Q: The target is the probable GTP-binding protein EngB, from bacteria: MKIISAEFIKSAVWPPQYPPATLPEIAFVGRSNVGKSSLINTLVGRKNLAKTSNSPGRTQLINFFTINEKISFVDLPGYGFAKVSQSVKKNWGEMVEAYLKERQSLSLVIFILDIRRNPSKDDLSLRDWLDQYRIPYQYILTKSDKLSNNQLTAQKRAIEKDLHLSSKDRIIIFSAKTQKGKDEIWQALEDHLRLSEKHPVYP

The starting binder is a nanobody, numbered sequentially rather than by an antibody scheme: EVKLVESGGGLVQPGGSLRLSCAASGSLFSLRIVGWYRQTPGKQRDLVADITSLGNTKYGDSVKGRFTISRDNTKNTVYLQMNSLKPEDTAVYYCYGRSAGLVDYWGQGTQVTVSS

Folding the sequences together gives this model.
Amino acid sequence: MKIISAEFIKSAVWPPQYPPATLPEIAFVGRSNVGKSSLINTLVGRKNLAKTSNSPGRTQLINFFTINEKISFVDLPGYGFAKVSQSVKKNWGEMVEAYLKERQSLSLVIFILDIRRNPSKDDLSLRDWLDQYRIPYQYILTKSDKLSNNQLTAQKRAIEKDLHLSSKDRIIIFSAKTQKGKDEIWQALEDHLRLSEKHPVYP
Amino acid sequence: EVKLVESGGGLVQPGGSLRLSCAASGSLFSLRIVGWYRQTPGKQRDLVADITSLGNTKYGDSVKGRFTISRDNTKNTVYLQMNSLKPEDTAVYYCYGRSAGLVDYWGQGTQVTVSS
């Protein structure tokens, strides 16, 4: 994808605040500090479009962006931060579930996992929510530059096993530092959006 | 690699029942959503029913109350119980599965004909 424009539109907390649902929409989700902002910024060729939220207890927001005036990117708040109250965890759940349930323009979720860790119970719960709402998702494994080639292969297989992936399922490996996986992710997004626009008469 | 094979189609009189089966050659656990679509000649495939790995079901409006989908993960099989069949239910029924990574799987289809 050639990026001509990438613009922040607004933040939202709940459905009445969402911008109009006029574009196909790609949402990004993962644990706090998984590298979600770095992934978004790498995909759109910007340094500071998506901002990292590192402060425990800060108000969690859903951030909306427009890419080339044709695609909506959505930066969902991170989960699983250890230094937050139970009320913040509950608020995250309510906010994200309302988005997944209500947002009709949502086409695909980019489900971001750190390759150095096995999926957590929170990760598996999010997968189950996506399944419940029939929302398609693509796994991206971040921080691959932190592992040797042998470690990367071993950890990828462990994650695939924990997620019950078949041999045909794709996980995309990504590094913001090296830009590994950037073109592969864009190809997956474009393929998905093309199929969504031009539904075949049958599969 | 997952392969889906349907069985249980055939000819039935109006008001009758059929049970369709879909056997998966791989683990059904890798299929996050499984279900059934049907197609009449010259038309698009329509959702009949699907079921998630946790048992959440969804039905097409025309079959609600008459059809029941279920899955048996130990047998790697998805079932569609079709009751109170009508001539309008005549179609080729396709088993469908979606795994992670946006991979869709389709069976080859089984004919259901409802005719007196």
């Amino acid at each position: 994808m050639k990026i001509i424009s990438a613009e922040f539109i607004k933040s939202a907390v709940w459905p009445p605040q969402y911008p109009p649902a006029t574009l196909p929409e790609i949402a990004f989700v993962g644990r706090s500090n998984v590298g979600k902002s770095s992934l978004i910024n790498t995909l759109v060729g910007r340094k500071n479009l998506a901002k990292t939220s590192n402060s425990p207890g800060r108000t969690q927001l859903i951030n909306f962006f427009t890419i080339n005036e044709k695609i909506s990117f959505v930066d969902l708040p991170g989960y699983g931060f250890a230094k937050v109250s139970q009320s913040v965890k509950k608020n995250w759940g309510e906010m994200v579930e309302a988005y997944l349930k209500e947002r009709q323009s949502l086409s695909l979720v980019i489900f971001i996992l750190d390759i150095r860790r096995n999926p957590s119970k929170d990760d598996l719960s999010l997968r189950d929510w996506l399944d419940q709402y029939r929302i398609p998702y693509q796994y991206i494994l971040t921080k691959s530059d932190k592992l040797s080639n042998n470690q990367l292969t071993a950890q990828k297989r462990a994650i695939e096993k924990d997620l019950h992936l078949s041999s045909k399922d794709r996980i995309i490996i990504f590094s913001a530092k090296t830009q590994k996986g950037k073109d592969e992710i864009w190809q997956a997004l474009e393929d998905h959006l093309r199929l969504s626009e031009k539904h075949p008469v049958y599969p | 690699e997952v392969k889906l094979v349907e069985s249980g189609g055939g000819l039935v009189q109006p008001g009758g029942s059929l049970r369709l089966s879909c056997a998966a050659s791989g683990s059904l656990f890798s299929l996050r959503i499984v279900g059934w679509y049907r197609q009449t000649p010259g038309k698009q495939r329509d959702l009949v029913a699907d079921i998630t790995s946790l048992g959440n079901t969804k039905y097409g409006d025309s079959v609600k109350g008459r059809f029941t989908i279920s899955r048996d993960n130990t047998k790697n099989t998805v079932y569609l119980q079709m009751n109170s069949l009508k001539p309008e239910d005549t179609a080729v029924y396709y088993c469908y599965g979606r795994s992670a990574g946006l991979v869709d799987y389709w069976g080859q289809g089984t004919q259901v004909t409802v005719s007196s």

Where do they meet?

A: The site spans a target helix bearing R127, D128 and D131, the stretch from R134 to Y139, and a loop from H164 to D169. The nanobody faces it with its three binding loops, CDR1, CDR2 and CDR3. All structures and binding changes here are computed predictions, not measurements. Each mutant is built on and compared with the reference, the best design so far.

Q: Binder F29 in CDR1 grazes target H164, and V103 in CDR3 grazes target K168 and D169. Would F29->S + V103->L be expected to bind less well?

A: No, better, and it becomes the reference. S29 has no lasting contact, while L103 rests against target K168. Leucine's longer reach may help, though the two mutations' effects cannot be separated.

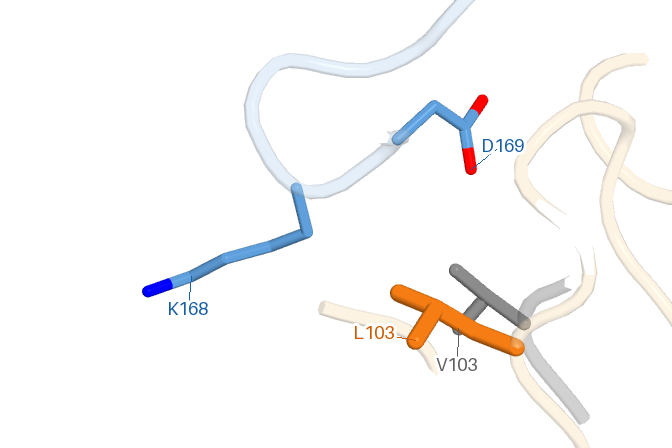
V103->L beside target K168 and D169, with the old side chain gray, the new one orange and target residues blue. Here and below, any dashes link polar atoms that lie close in one sampled model; some don't hold up in repeat predictions, and the text doesn't count them.

Q: In CDR3, G101 brushes target D169 and R170, and L103 leans on target K168. Does G101->D + L103->I make the modelled binder stickier?

A: No, far less sticky. No reliable pose emerges. Placing an acid beside target D169 could cause repulsion, but the isoleucine may also contribute.

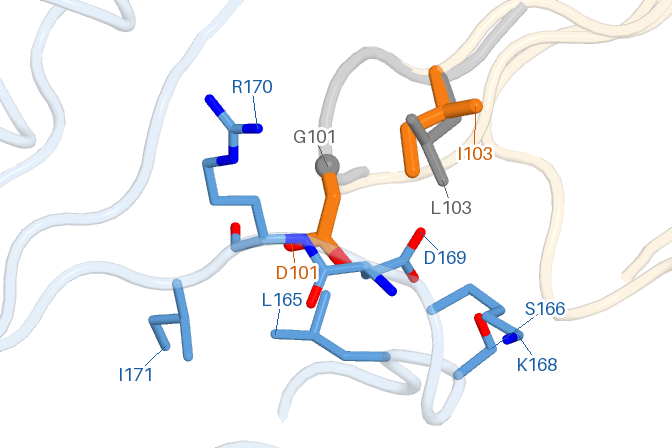
G101->D + L103->I overlaid on the reference pose, near target K168, D169 and R170.

Q: K58 in CDR2 only just reaches target R134. Does K58->R improve predicted binding?

A: Yes, it does, and the mutation is kept. R58 lies against target R134 despite their shared positive charge. Flat arginine tips can stack, and the binder's D50, already paired with R134, may offset the repulsion.

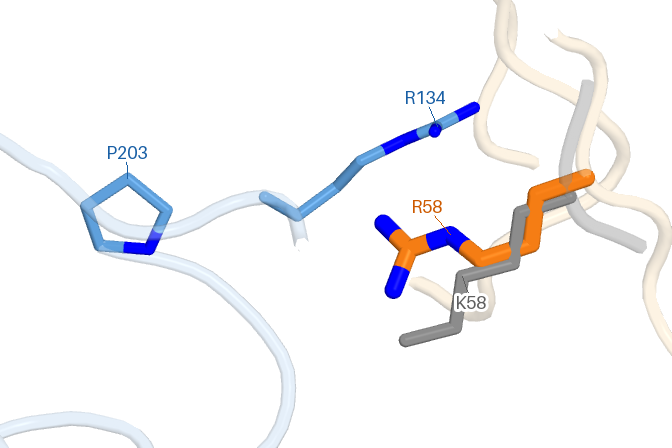
K58->R with target R134 and P203.

Q: In CDR1, S29 skims target H164, while R32 lies against target R127 and D131 and forms salt bridges with D128 and D131. Is S29->T + R32->S likely to strengthen binding?

A: No, it is predicted to weaken it greatly. The binder's placement becomes uncertain. Losing the arginine's salt bridges seems a likelier cause than the modest change at 29.

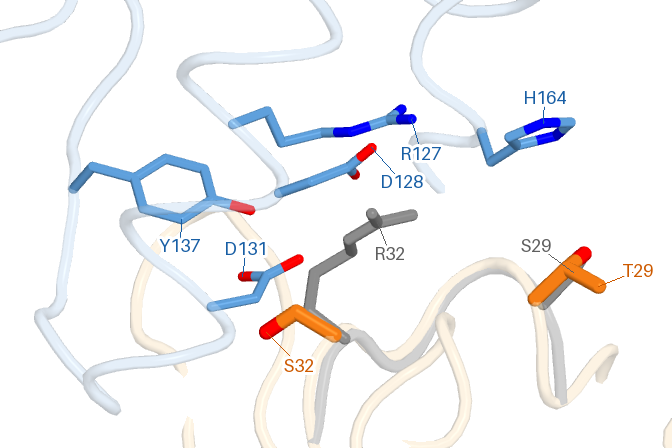
S29->T + R32->S on the reference pose, near target D128, D131 and H164.

Q: L54 in CDR2 sits against target D128. Is L54->H a predicted gain, loss or wash?

A: A large loss. H54 keeps that contact and adds a hydrogen bond to D128, but binder R32 trades its salt bridges for a hydrogen bond to the backbone of target L163. Histidine may be displacing a more valuable partner.

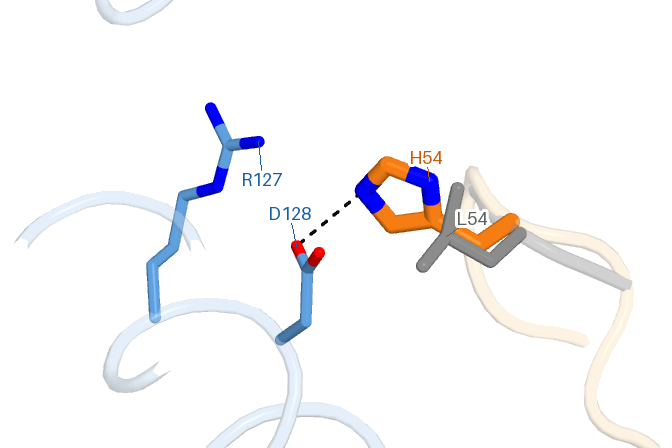
L54->H beside target R127 and D128.

Q: Binder S29 hardly meets target H164, and L102 in CDR3 covers target P136, Y137 and Q138. Would S29->Y + L102->S bind less well in the model?

A: No, better, making it the new reference. Y29 settles against target H164, while S102 touches target P136 and hydrogen-bonds to the backbone of Y137. Binder R98 gains a hydrogen bond to target R134's backbone, and binder G101's backbone gains one to target D169. Aromatic packing, a better-seated CDR3 or both could be responsible.

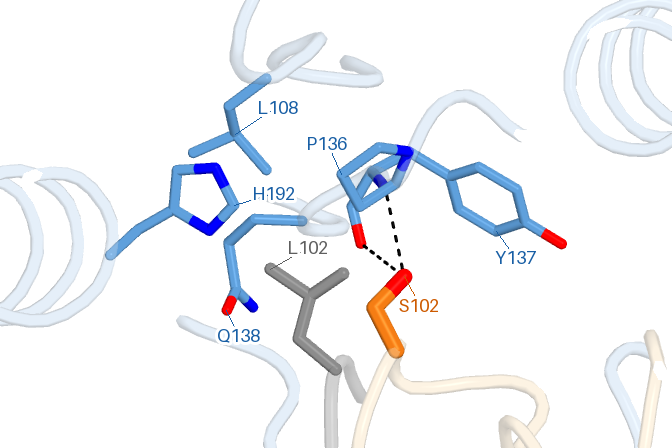
L102->S with target P136, Y137 and Q138.

Q: S30 in CDR1 grazes target H164, and N56 in CDR2 hydrogen-bonds to target R134 through backbone and side chain. Should S30->R + N56->D make the binder stickier?

A: No, it is predicted to be much less sticky. R30 hydrogen-bonds to target S166, and D56 keeps the backbone bond and forms a salt bridge with target R134. However, binder G101 loses its bond to target D169, and binder E1 and S102 lose their packing on target K168 and P136. Those losses may outweigh the local gains.

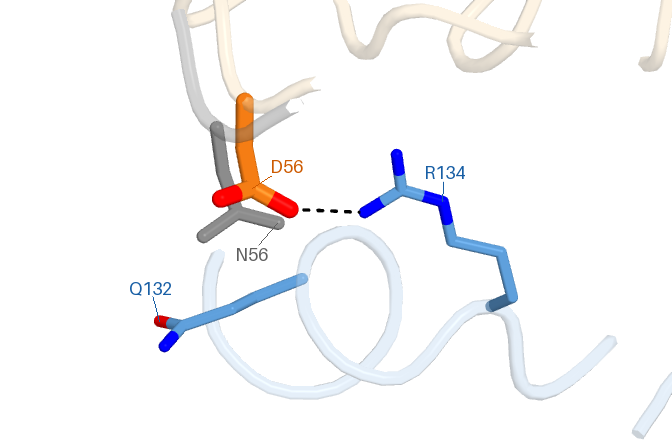
N56->D beside target Q132 and R134.

Q: In CDR1, S30 brushes target H164 and I33 presses on target R134. Does S30->L + I33->V improve computed binding?

A: No, it makes it far worse. L30 only skims target H164 and S166, and V33 still meets R134. In CDR3, A100 loses its packing on target L165, and G101 its bond to target D169. The contacts at the mutated positions do not explain so large a drop.

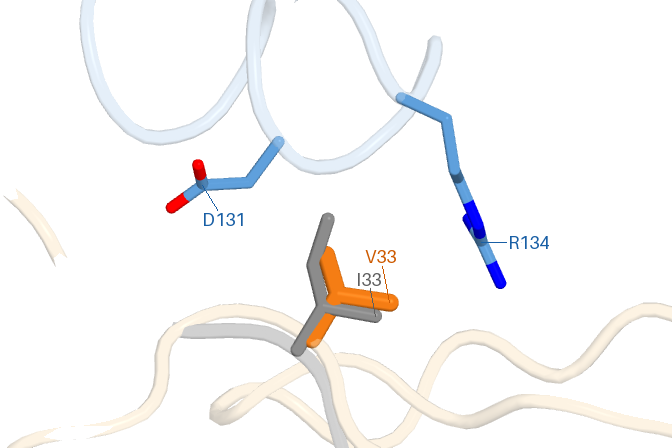
I33->V with target D131 and R134.

Q: Binder S102 touches target P136 and bonds to the backbone of Y137. Is S102->E likely to strengthen binding?

A: No, the prediction is much weaker binding. There is no dependable pose. Both leucine and serine fit here, so glutamate's charge or extra length may be the problem.

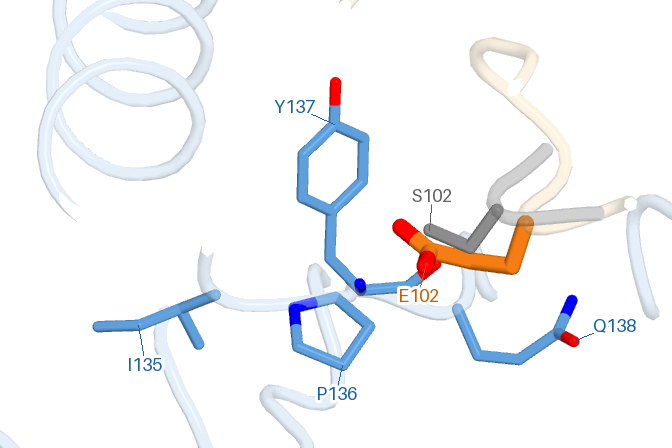
S102->E on the reference pose, near target P136 and Y137.

Q: Binder R32 pairs with target D128 and D131. What is the prediction for R32->G: gain, loss or wash?

A: A heavy loss. G32 scarcely reaches target D131, and binder R98, A100 and G101 lose contacts too. This lone mutation suggests that the arginine's hold on the acidic helix also helps seat CDR3.

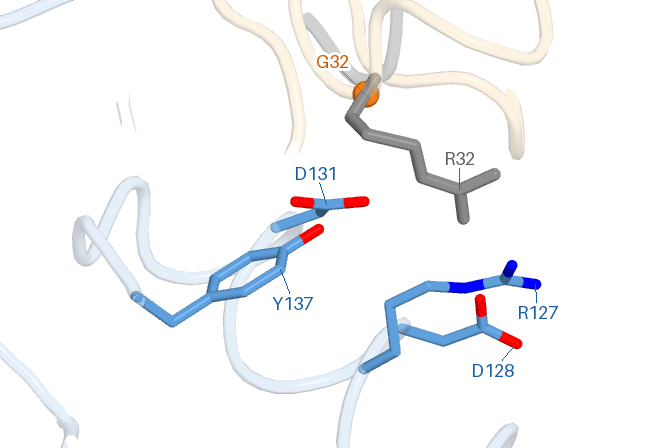
R32->G with target R127, D128 and D131.

Q: With binder R32 bridging those acids and N56 bonding to target R134, would R32->Y + N56->K be expected to bind less well?

A: Yes, far less well. No convincing complex forms in the model. Tyrosine cannot make the salt bridges, and lysine brings positive charge toward target R134, so either could hurt.

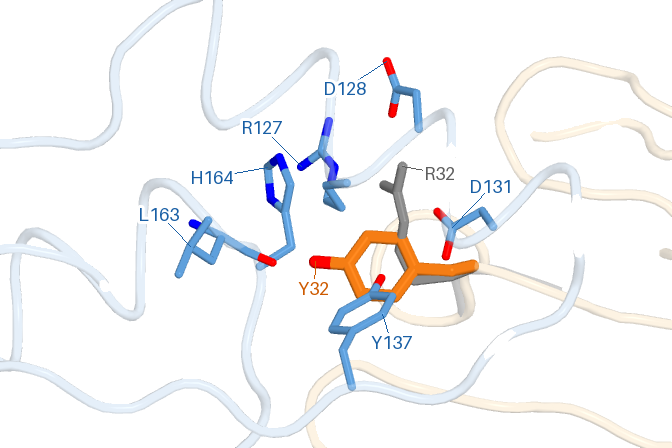
R32->Y on the reference pose, near target R127, D128 and D131.

Q: Binder S102 bonds to target Y137's backbone, and L103 rests on target K168. Does reverting both, S102->L + L103->V, make the modelled binder stickier?

A: No, less sticky. L102 lies against target P136 and Y137, and V103 still meets target K168. Serine's hydrogen bond is gone, as is binder R98's bond to target R134, suggesting that packing alone does not replace them.

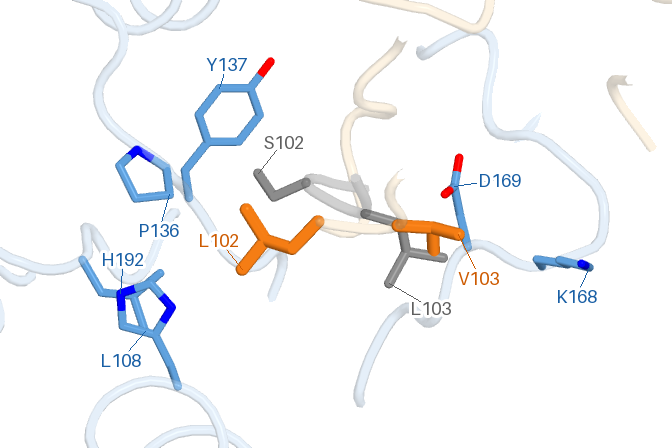
S102->L + L103->V with target P136, Y137 and K168.

Q: Binder R58 leans on target R134, while S102 holds target Y137's backbone. Does R58->K + S102->L help predicted binding?

A: No, it makes it much worse. K58 only grazes target R134, L102 covers target P136 through Q138, and binder R98, A100 and G101 lose contacts. This fits the earlier benefit of R58 and hints that S102 helps organize CDR3, without isolating it.

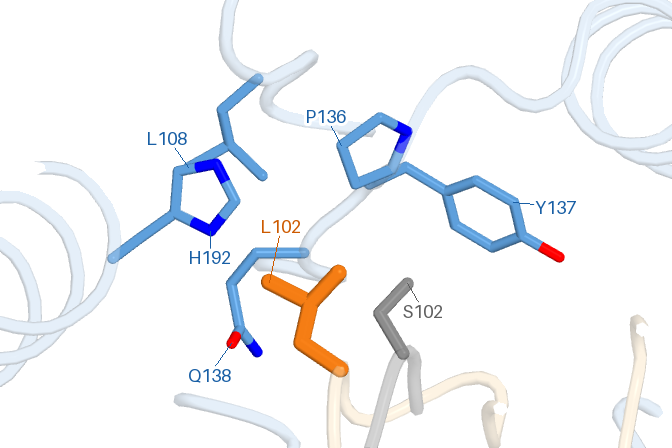
S102->L with target P136, Y137 and Q138.

Q: Binder N56 hydrogen-bonds to target R134. Is N56->W likely to strengthen binding?

A: No, it is expected to weaken it sharply. The pose is unresolved. A bulky ring probably cannot reproduce the small amide's bonding geometry.

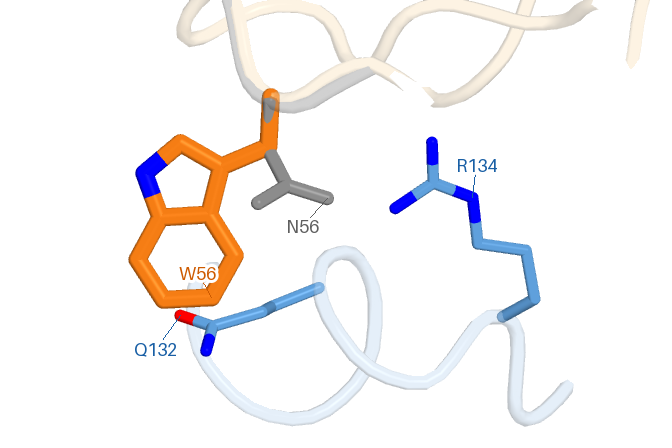
N56->W on the reference pose, near target Q132 and R134.

Q: In CDR3, A100 nestles against target L165, and G101's backbone bonds to target D169. Is A100->W + G101->Y a computed gain, loss or wash?

A: A large loss. The binder adopts a different pose, with W100 against target Y137 and R170, and Y101 just brushing target H192, L195 and S196. The original fit seems to lack room for these rings.

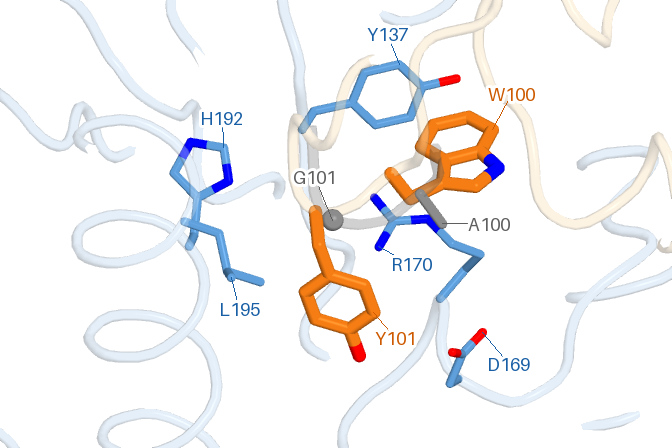
A100->W + G101->Y with the old binder laid onto the new pose, near target Y137, R170 and H192.

Q: Given binder G101's backbone bond to target D169, would the smaller change G101->A bind less well?

A: Yes, less well, by prediction. A101 touches target D169 without the hydrogen bond. That bond may depend on glycine's small size or backbone freedom.

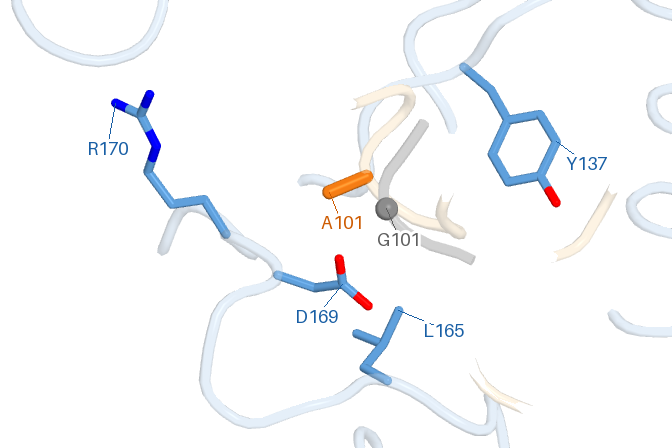
G101->A with target L165, D169 and R170.

Q: D50 in CDR2 forms a salt bridge with target R134. Does D50->I make the binder stickier in the model?

A: No, far less sticky. It cannot be placed with confidence. Isoleucine removes a negative charge that plausibly both holds target R134 and eases its approach to binder R58.

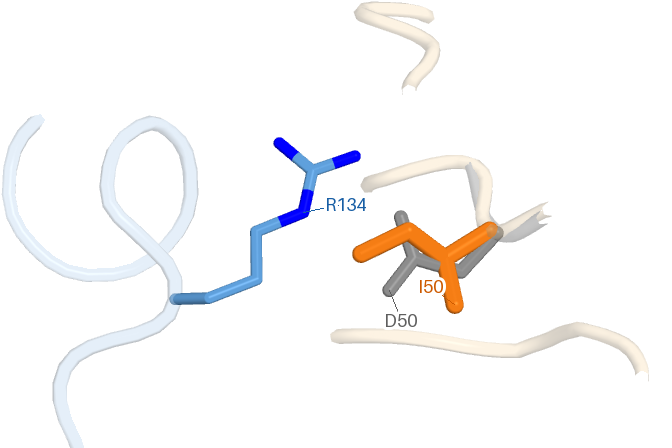
D50->I on the reference pose, beside target R134.

Q: In CDR3, R98 hydrogen-bonds to target R134's backbone, and S99 to target D169. Does R98->N + S99->P improve predicted binding?

A: No, it makes it far worse. The pose shifts, N98 has no stable contact, and P99 only skims target D169. Binder A100 and G101 find target Y139 and Y137, but binder R32 loses its bridge to target D128, and G101 and S102 lose earlier contacts. The shorter side chain and rigid proline may together unseat the loop.

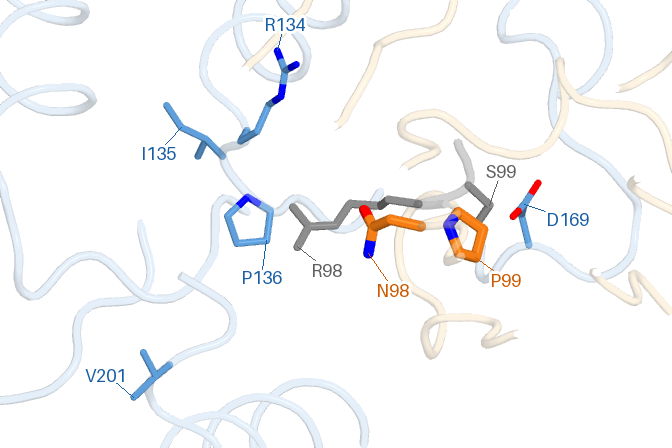
R98->N + S99->P with target R134, P136 and D169.

Q: Which design comes out best overall?

A: The one carrying F29->Y + K58->R + L102->S + V103->L relative to the start. It has a confidently modelled interface and far better predicted binding than the starting nanobody.

Its sequence is: EVKLVESGGGLVQPGGSLRLSCAASGSLYSLRIVGWYRQTPGKQRDLVADITSLGNTRYGDSVKGRFTISRDNTKNTVYLQMNSLKPEDTAVYYCYGRSAGSLDYWGQGTQVTVSS

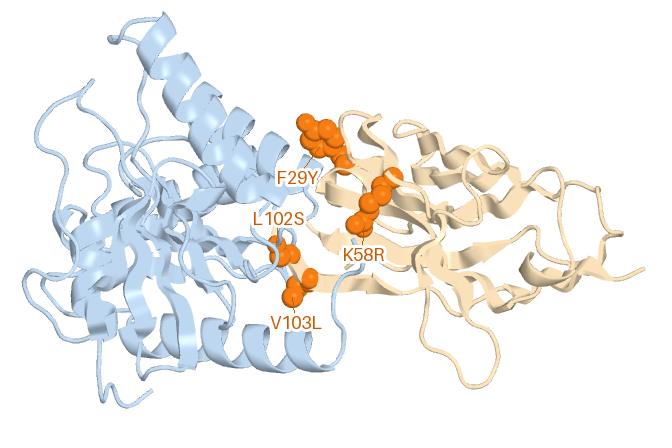
The final complex, with the target pale blue, the binder pale orange and side chains that differ from the start as orange spheres.

Q: What does this target want from a binder?

A: The predictions favor two charged anchors. Binder R32 supplies a long, positive side chain for target D128 and D131, with leucine preferred over histidine nearby at 54. Target R134 is surrounded by the binder's acidic D50, small polar N56, hydrophobic I33, and arginines at 58 and 98.

In CDR3, they favor small residues at 99 to 102: serine and glycine bonding to target D169, alanine against target L165, and serine bonding to target Y137's backbone. At the edges, binder Y29 and L103 offer larger surfaces to target H164 and K168, though these, like S102, arrive only in paired mutations.

The predictions argue against removing the anchoring charges, adding bulk at binder 56 or 101, or placing glutamate at 102. They also disfavor a new hydrogen bond or salt bridge that comes at the cost of contacts elsewhere in the interface.